The target is a bacterial protein containing DUF6285, a domain of unknown function. The site considered here is built mostly from helices, with a few loop residues, and mixes hydrophobic side chains with polar and charged ones.

Target sequence: MTIFDRPSSSELLKAVIDFIDAETKSDDYPANKRFKLQIVSNVLNIVKREIDLGKKINDDFIQLGAELIKDKDFSISKLADKIKNNEINVSDQNIIDFLYDLTEKKIDIDNPKYKKN

The binder is a 68-residue minibinder with two main helices, and it starts from this sequence: SIAKEINRLLAEFADLLQKLKAIKEDSGGVSEADIQRTFVETLELPEHIAEVRQELGESIATGDDFDN

Predicted complex (target, then binder):
């Protein structure tokens, strides 16, 4: 972000989202087309939130995961494989908390409205 | 459609969160096999979502479909 030219990817996405939302705002806009474009706008917002928030969330969970499996090259696939191979105690509260928190943070990006209601 | 698929995947995350909450509270007598399955599903759902998101990003980036 700081080494890249402006406008950033996030700013470009905001511009497209704002254009779509403004174009579909009219009461005369065809309802079927409005529905489709609102879904496209929602998908673009998911992508934008991932760009804005994803690095911090990723870095936090990679560090925690590396401690859980004692592997500095942690990945979600490695954790899944260890669970499949019975190398992880599934009753370990640290594993349970990790998965719960990970899922909650992914919902923050994909559908933050779910948690606020 | 892509929009329906994304909404279905979001509903799956919500379902997994509830299952993880039940496991965390140890409230349902969940078997070890069901716990293991829930954990694997939680870790693998993001890969499926990433594939859908990658297909969307590639469609936007190519621009070939803008000349309909």
């Amino acid at each position: 972000m700081t080494i890249f030219d402006r406008p950033s990817s996030s700013e470009l996405l905001k511009a497209v989202i704002d254009f779509i939302d403004a174009e579909t705002k009219s009461d005369d806009y065809p309802a079927n087309k409005r529905f489709k474009l609102q879904i496209v706008s929602n998908v673009l917002n998911i992508v934008k939130r991932e760009i804005d928030l994803g690095k911090k969330i990723n870095d936090d969970f990679i560090q925690l995961g590396a401690e859980l499996i004692k592997d500095k090259d942690f990945s979600i696939s490695k954790l899944a494989d260890k669970i499949k191979n019975n190398e992880i105690n599934v009753s370990d509260q640290n594993i349970i908390d990790f998965l719960y928190d990970l899922t909650e943070k992914k919902i923050d990006i994909d559908n933050p409205k779910y948690k606020k209601n | 459609s892509i929009a329906k698929e994304i909404n279905r995947l979001l509903a799956e995350f919500a379902d997994l969160l509830q299952k993880l909450k039940a496991i965390k509270e140890d409230s349902g007598g969940v078997s070890e096999a069901d716990i293991q399955r829930t954990f694997v599903e939680t870790l693998e759902l993001p890969e499926h979502i990433a594939e859908v998101r990658q297909e969307l990003g590639e469609s936007i980036a190519t621009g070939d479909d803008f000349d309909n």

Every structure and outcome below comes from prediction, and none has been measured. Each trial mutates the working design, meaning the best variant so far, and is ranked against it.

Trial 1 combines K24Y in the binder's first helix with F39K in its second, and the pair is predicted to be damaging. One mutation trades a positive charge for an aromatic ring, and the other does the reverse. Neither the starting design nor the variant settles into a reliable position on the target, so there are no contacts to explain the result.

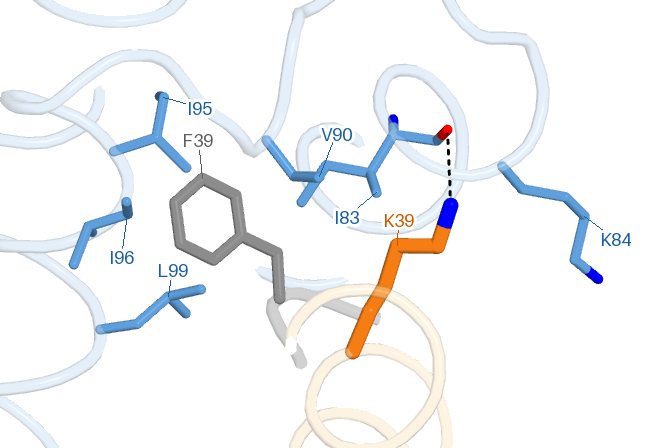
Binder mutation F39K with target residues including I83, V90, I95, I96 and L99, showing the old side chain in gray, the new one in orange and the target's residues in blue. The close-ups each come from a single predicted structure, whose polar contacts are dashed; the text goes by what most predictions agree on, which may be fewer bonds.

Trial 2 makes K21D and I23M, both in the first helix, and underperforms in silico. The binding mode is again uncertain. Aspartate reverses the charge at position 21 and suits a helix less well than lysine, which may matter, but its effect cannot be separated from the methionine's.

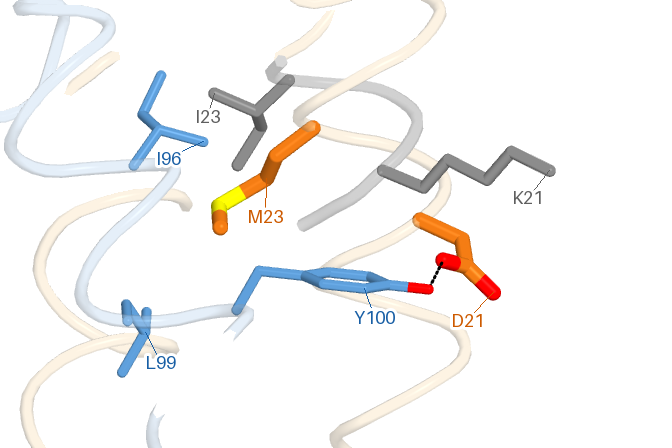
Binder mutations K21D and I23M with target residues I96, L99 and Y100.

In trial 3, L20D in the first helix and T42L in the second are together expected to reduce affinity. Position 20 exchanges a hydrophobic side chain for a short acid, while position 42 exchanges a small polar one for a larger hydrocarbon. The modelled complex is too uncertain to show what either touches.

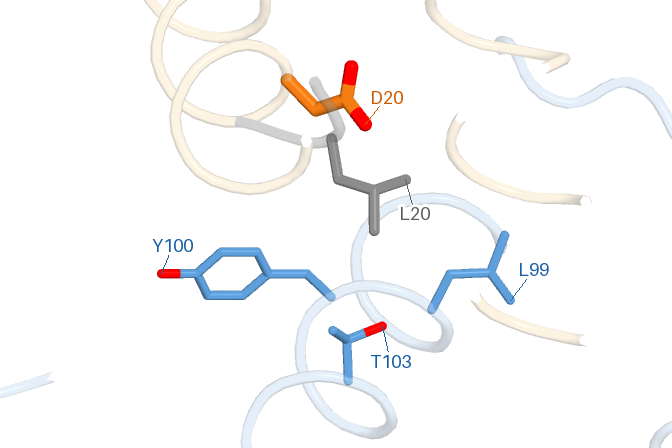
Binder mutation L20D with target residues L99, Y100 and T103.

Trial 4, I35F in the second helix, is predicted to be damaging. Both residues are hydrophobic, so the cost may come from fitting a broad, flat ring where a compact, branched side chain sat. No dependable contacts are available to check that idea.

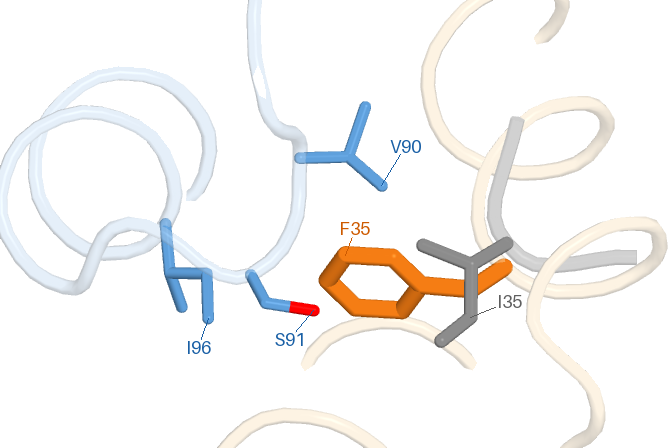
Binder mutation I35F with target residues V90, S91 and I96.

Trial 5 places E32L early in the second helix, and the variant underperforms in silico. Leucine removes a negative charge and adds greasy surface, but the binder still has no well-defined place on the target, and the cause of the decline is unclear.

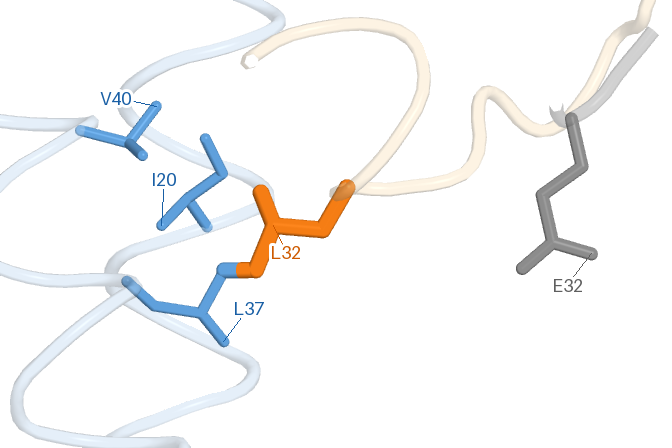
Binder mutation E32L, with the old binder overlaid on the new pose and target residues I20, L37 and V40 drawn.

Trial 6 pairs F13V in the first helix with E44H in the second and is expected to reduce affinity. Valine is smaller than phenylalanine, and histidine replaces an acid with a mostly neutral ring. Neither newcomer is a particularly good helix former, though without a trustworthy complex that is only a possible explanation.

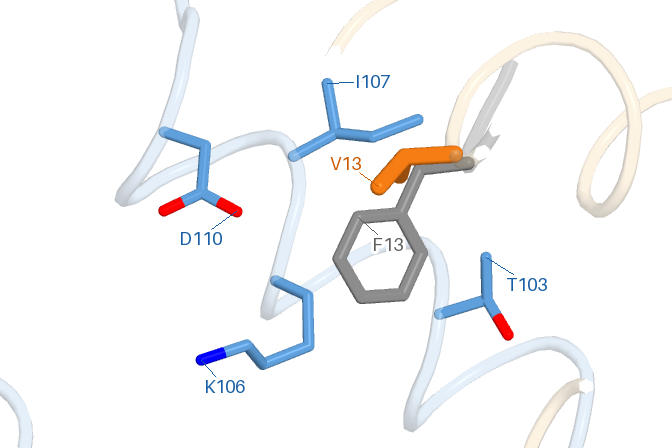
Binder mutation F13V with target residues T103, K106, I107 and D110.

Trial 7 tests F39K alone, and it is predicted to be damaging. This half of trial 1 is therefore enough to lower the ranking without K24Y. The placement remains unresolved, but a reasonable inference is that position 39 is better served by a hydrophobic ring than by a charge.

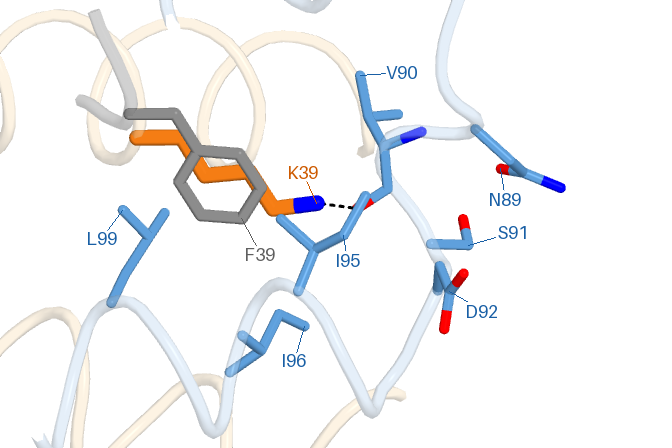
Binder mutation F39K with target residues including V90, S91, I95, I96 and L99.

Trial 8, Q36M in the second helix, underperforms in silico. Methionine has about the reach of glutamine but lacks its amide, which can both donate and accept hydrogen bonds. Losing that ability may be the cost, although the models at this stage cannot identify a partner.

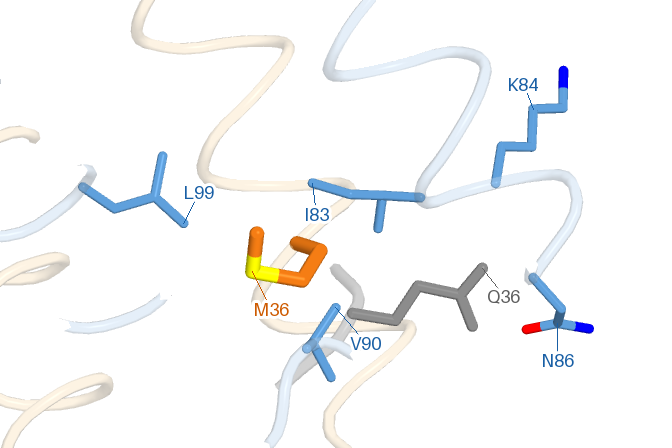
Binder mutation Q36M with target residues I83, K84, N86, V90 and L99.

Trial 9 combines L20E with T42L, and the pair is expected to reduce affinity. The acid at position 20 is one carbon longer than in trial 3, and the binding mode is still undefined. It is tempting to blame the lost leucine, but both trials also contain T42L. The starting sequence remains the working design.

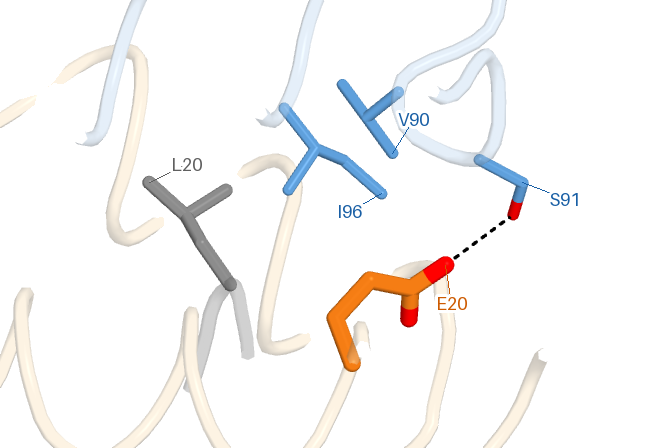
Binder mutation L20E, with the old binder overlaid on the new pose and target residues V90, S91 and I96 drawn.

Trial 10 makes P46M in the second helix and is expected to enhance affinity greatly. The binder now takes up a well-defined position, with M46 resting against the target's I76, L102, T103 and K106. Two effects probably combine. Proline has no backbone NH to donate a hydrogen bond and tends to kink a helix, so replacing it should steady the fold. Methionine also supplies a long, flexible, nonpolar side chain that can mold itself to this patch. P46M is carried forward.

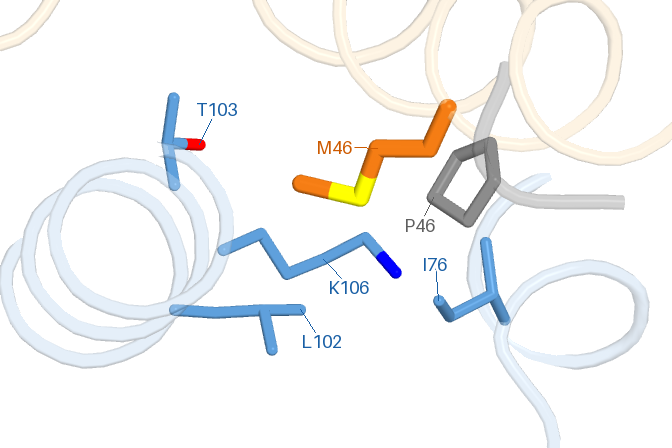
Binder mutation P46M with target residues I76, L102, T103 and K106.

Trial 11, E32W, is predicted to be tolerated, ranking about level with the working design. The binder's glutamate lies against target V90, and tryptophan keeps that contact while also reaching N86. The extra contact brings no clear benefit, so E32 stays. Leucine fared worse here in trial 5, but that binder still contained P46, which makes the two hard to compare.

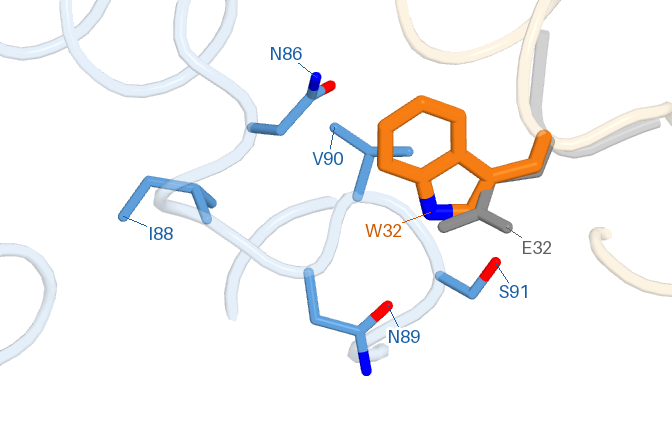
Binder mutation E32W with target residues N86, I88, N89, V90 and S91.

Trial 12 joins F13R in the first helix with D67A in the binder's tail loop, and the combination is predicted to be advantageous. F13 touches the target's T103, K106 and I107. Arginine keeps the first two, gives up I107 and forms a salt bridge with target D110, although it also brings its positive charge close to that of K106. In the tail, D67 touches target K36, while alanine touches both K36 and F35.

The rest of the interface adjusts as well. Binder L10 gains a backbone hydrogen bond to target N111, binder T42 loses contact with target L99 and T103, and binder M46 loses target I76. The salt bridge and the small nonpolar tail residue are both plausible sources of the gain, and neither is tested alone. Both mutations enter the working design.

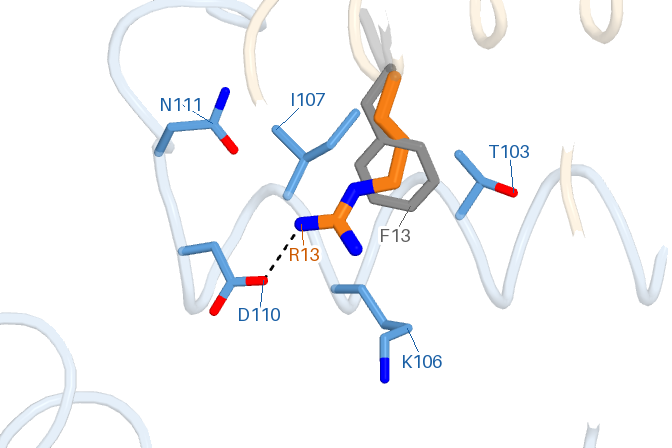
Binder mutation F13R with target residues T103, K106, I107, D110 and N111.

Trial 13 puts L10H in the first helix and performs about the same in silico. Like leucine, histidine lies against the target's D110 and N111 and keeps the backbone hydrogen bond to N111. Nearby, binder R13 packs against target D110 and eases away from K106, and binder T42 regains target T103. These shifts add up to no clear advantage, and L10 is retained.

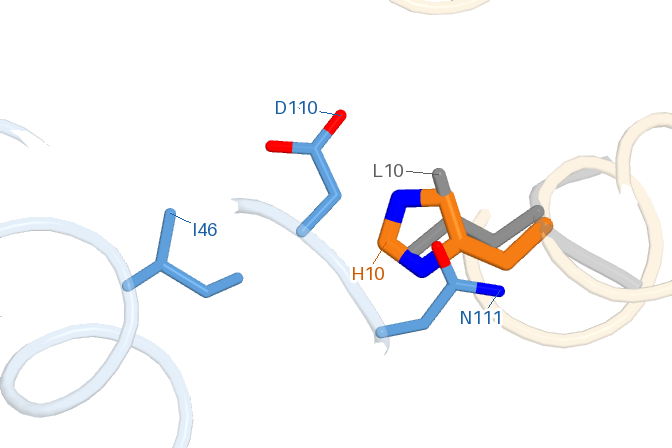
Binder mutation L10H with target residues I46, D110 and N111.

In trial 14, L10R is expected to leave affinity essentially unchanged. Arginine preserves the leucine's contacts, reaches target Y114 and adds a salt bridge to target D110. That acid already pairs with binder R13, so a second partner may be worth little. With three quite different residues ranking alike, position 10 appears permissive, and the working design keeps its leucine.

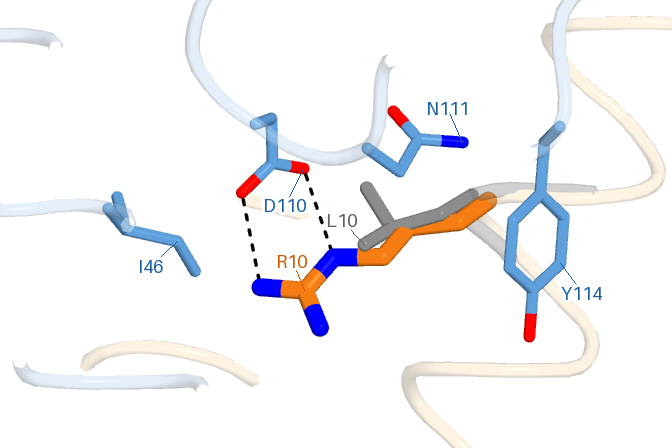
Binder mutation L10R with target residues I46, D110, N111 and Y114.

Trial 15 introduces A14F in the first helix and A67W in the tail, a pair predicted to be damaging. F14 touches target Y114, just as alanine does. W67 keeps target K36 but exchanges F35 for V40. Elsewhere, binder K24 and E47 gain contacts with target I96 and I76, respectively, and binder R13 no longer sits close to the charge of target K106. However, two backbone hydrogen bonds disappear, from binder L10 to target N111 and from binder K24 to target Q93. The added bulk may nudge the first helix out of place, though either ring could be responsible. Both alanines stay.

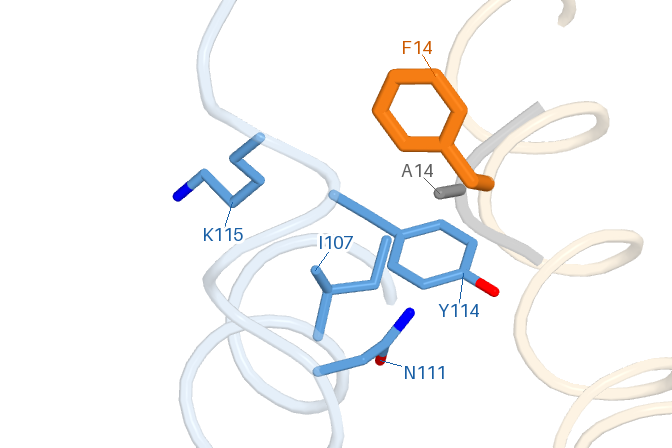
Binder mutation A14F with target residues I107, N111, Y114 and K115.

Trial 16, M46F, is predicted to be tolerated, with no real change in rank. The ring meets the same target residues as methionine: L102, T103 and K106. Along the second helix, binder F39, V40 and L43 lose their respective contacts with target I95, I83 and I76. The tie suggests that the large gain in trial 10 comes from replacing proline with a sizeable hydrophobic residue, whose exact shape matters less. M46 remains.

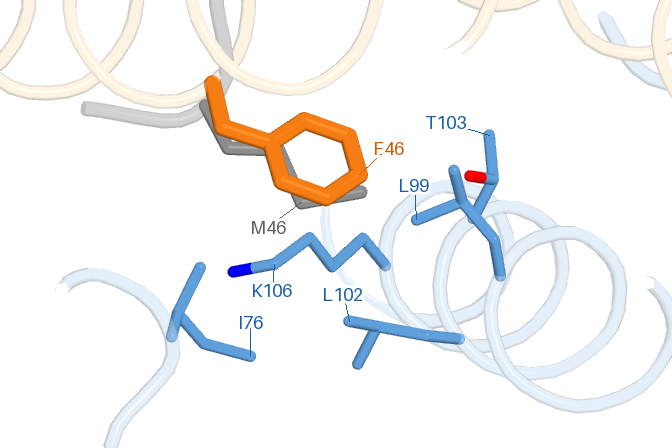
Binder mutation M46F with target residues I76, L99, L102, T103 and K106.

Trial 17 makes K24W near the end of the first helix and is expected to reduce affinity. The lysine forms a salt bridge with target D97, makes a backbone hydrogen bond to Q93 and lies against Y100. Tryptophan touches I96, D97 and Y100 and hydrogen-bonds to D97, but both the salt bridge and the link to Q93 are gone. A neutral ring seems a poor substitute for a flexible positive charge beside this acid, even though it touches more of the target. K24 is kept.

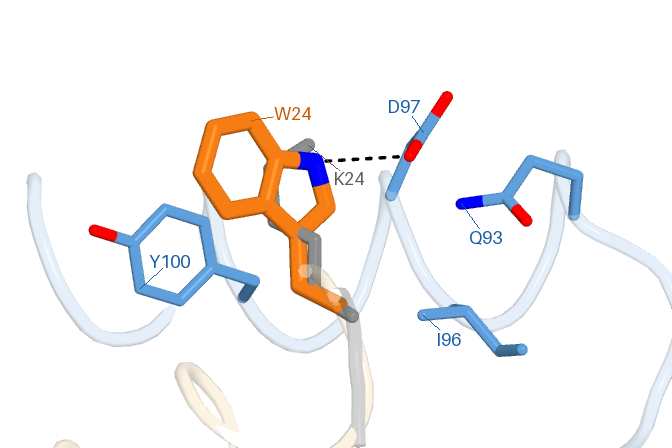
Binder mutation K24W with target residues Q93, I96, D97 and Y100.

Trial 18, I6F near the start of the first helix, outperforms the working design in silico. Isoleucine makes no consistent contact with the target, whereas phenylalanine reaches target I46. The longer side chain probably closes a gap and shields hydrophobic surface from water. A salt bridge between binder R53 and target D110 is lost, but the variant comes out ahead regardless, and I6F is carried forward.

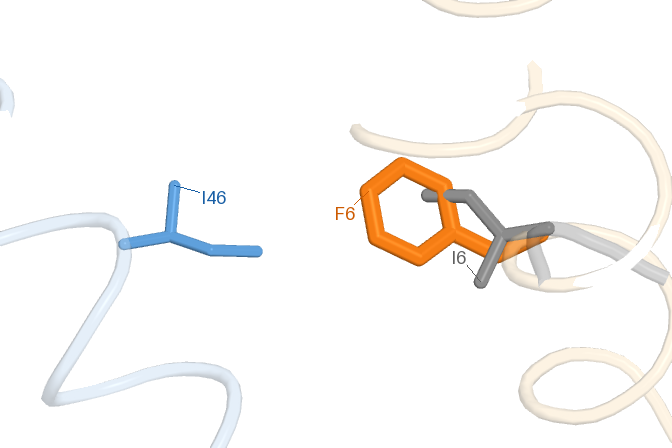
Binder mutation I6F with target residue I46.

The best design of the series carries I6F, F13R, P46M and D67A. It far outperforms the starting design in silico, and its interface is predicted with confidence.

Final sequence: SIAKEFNRLLAERADLLQKLKAIKEDSGGVSEADIQRTFVETLELMEHIAEVRQELGESIATGDDFAN

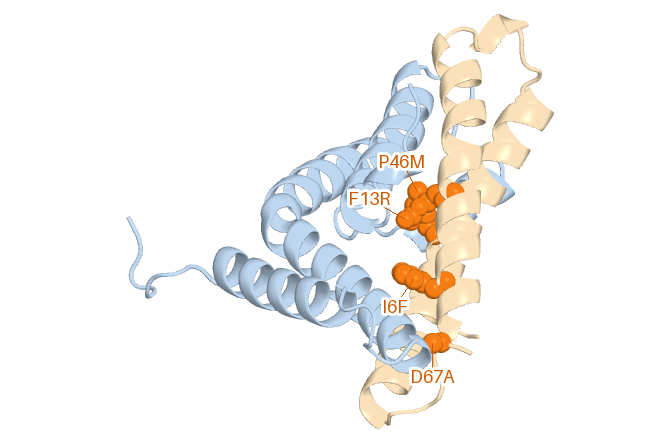
The whole final complex, with the target in pale blue, the binder in pale orange and the side chains that differ from the start as orange spheres.

Against this target, the predictions favor two well-formed helices presenting a broad hydrophobic face. On the binder's second helix, position 46 is best filled by a large nonpolar residue, methionine or phenylalanine, facing target L102, T103 and K106. Binder F39 covers target I83, V90, I95, I96 and L99, and binder L43 covers target I76, L79, A80 and L99. On the first helix, L17 and L20 lie against target Y100 and T103, and a phenylalanine at position 6 extends the interface to target I46.

Around that face, the favored design matches polar groups to their partners. Binder K24 pairs with target D97, and binder R13, which is favored in combination with alanine at 67, pairs with target D110. Binder E44 and R53 form salt bridges to target K84 and E50, respectively, while binder Q36 hydrogen-bonds to target N86 and the backbone of I83. Position 10 accepts leucine, histidine or arginine.

The predictions argue against proline at binder position 46, lysine at 39, tryptophan at 24 and large rings at 14 and 67 together. With less structural support, they also disfavor phenylalanine at 35, methionine at 36 and an acid at 20 alongside T42L. Extra bulk appears most useful where it reaches an unused hydrophobic partner and leaves the key polar pairings at positions 13 and 24 in place.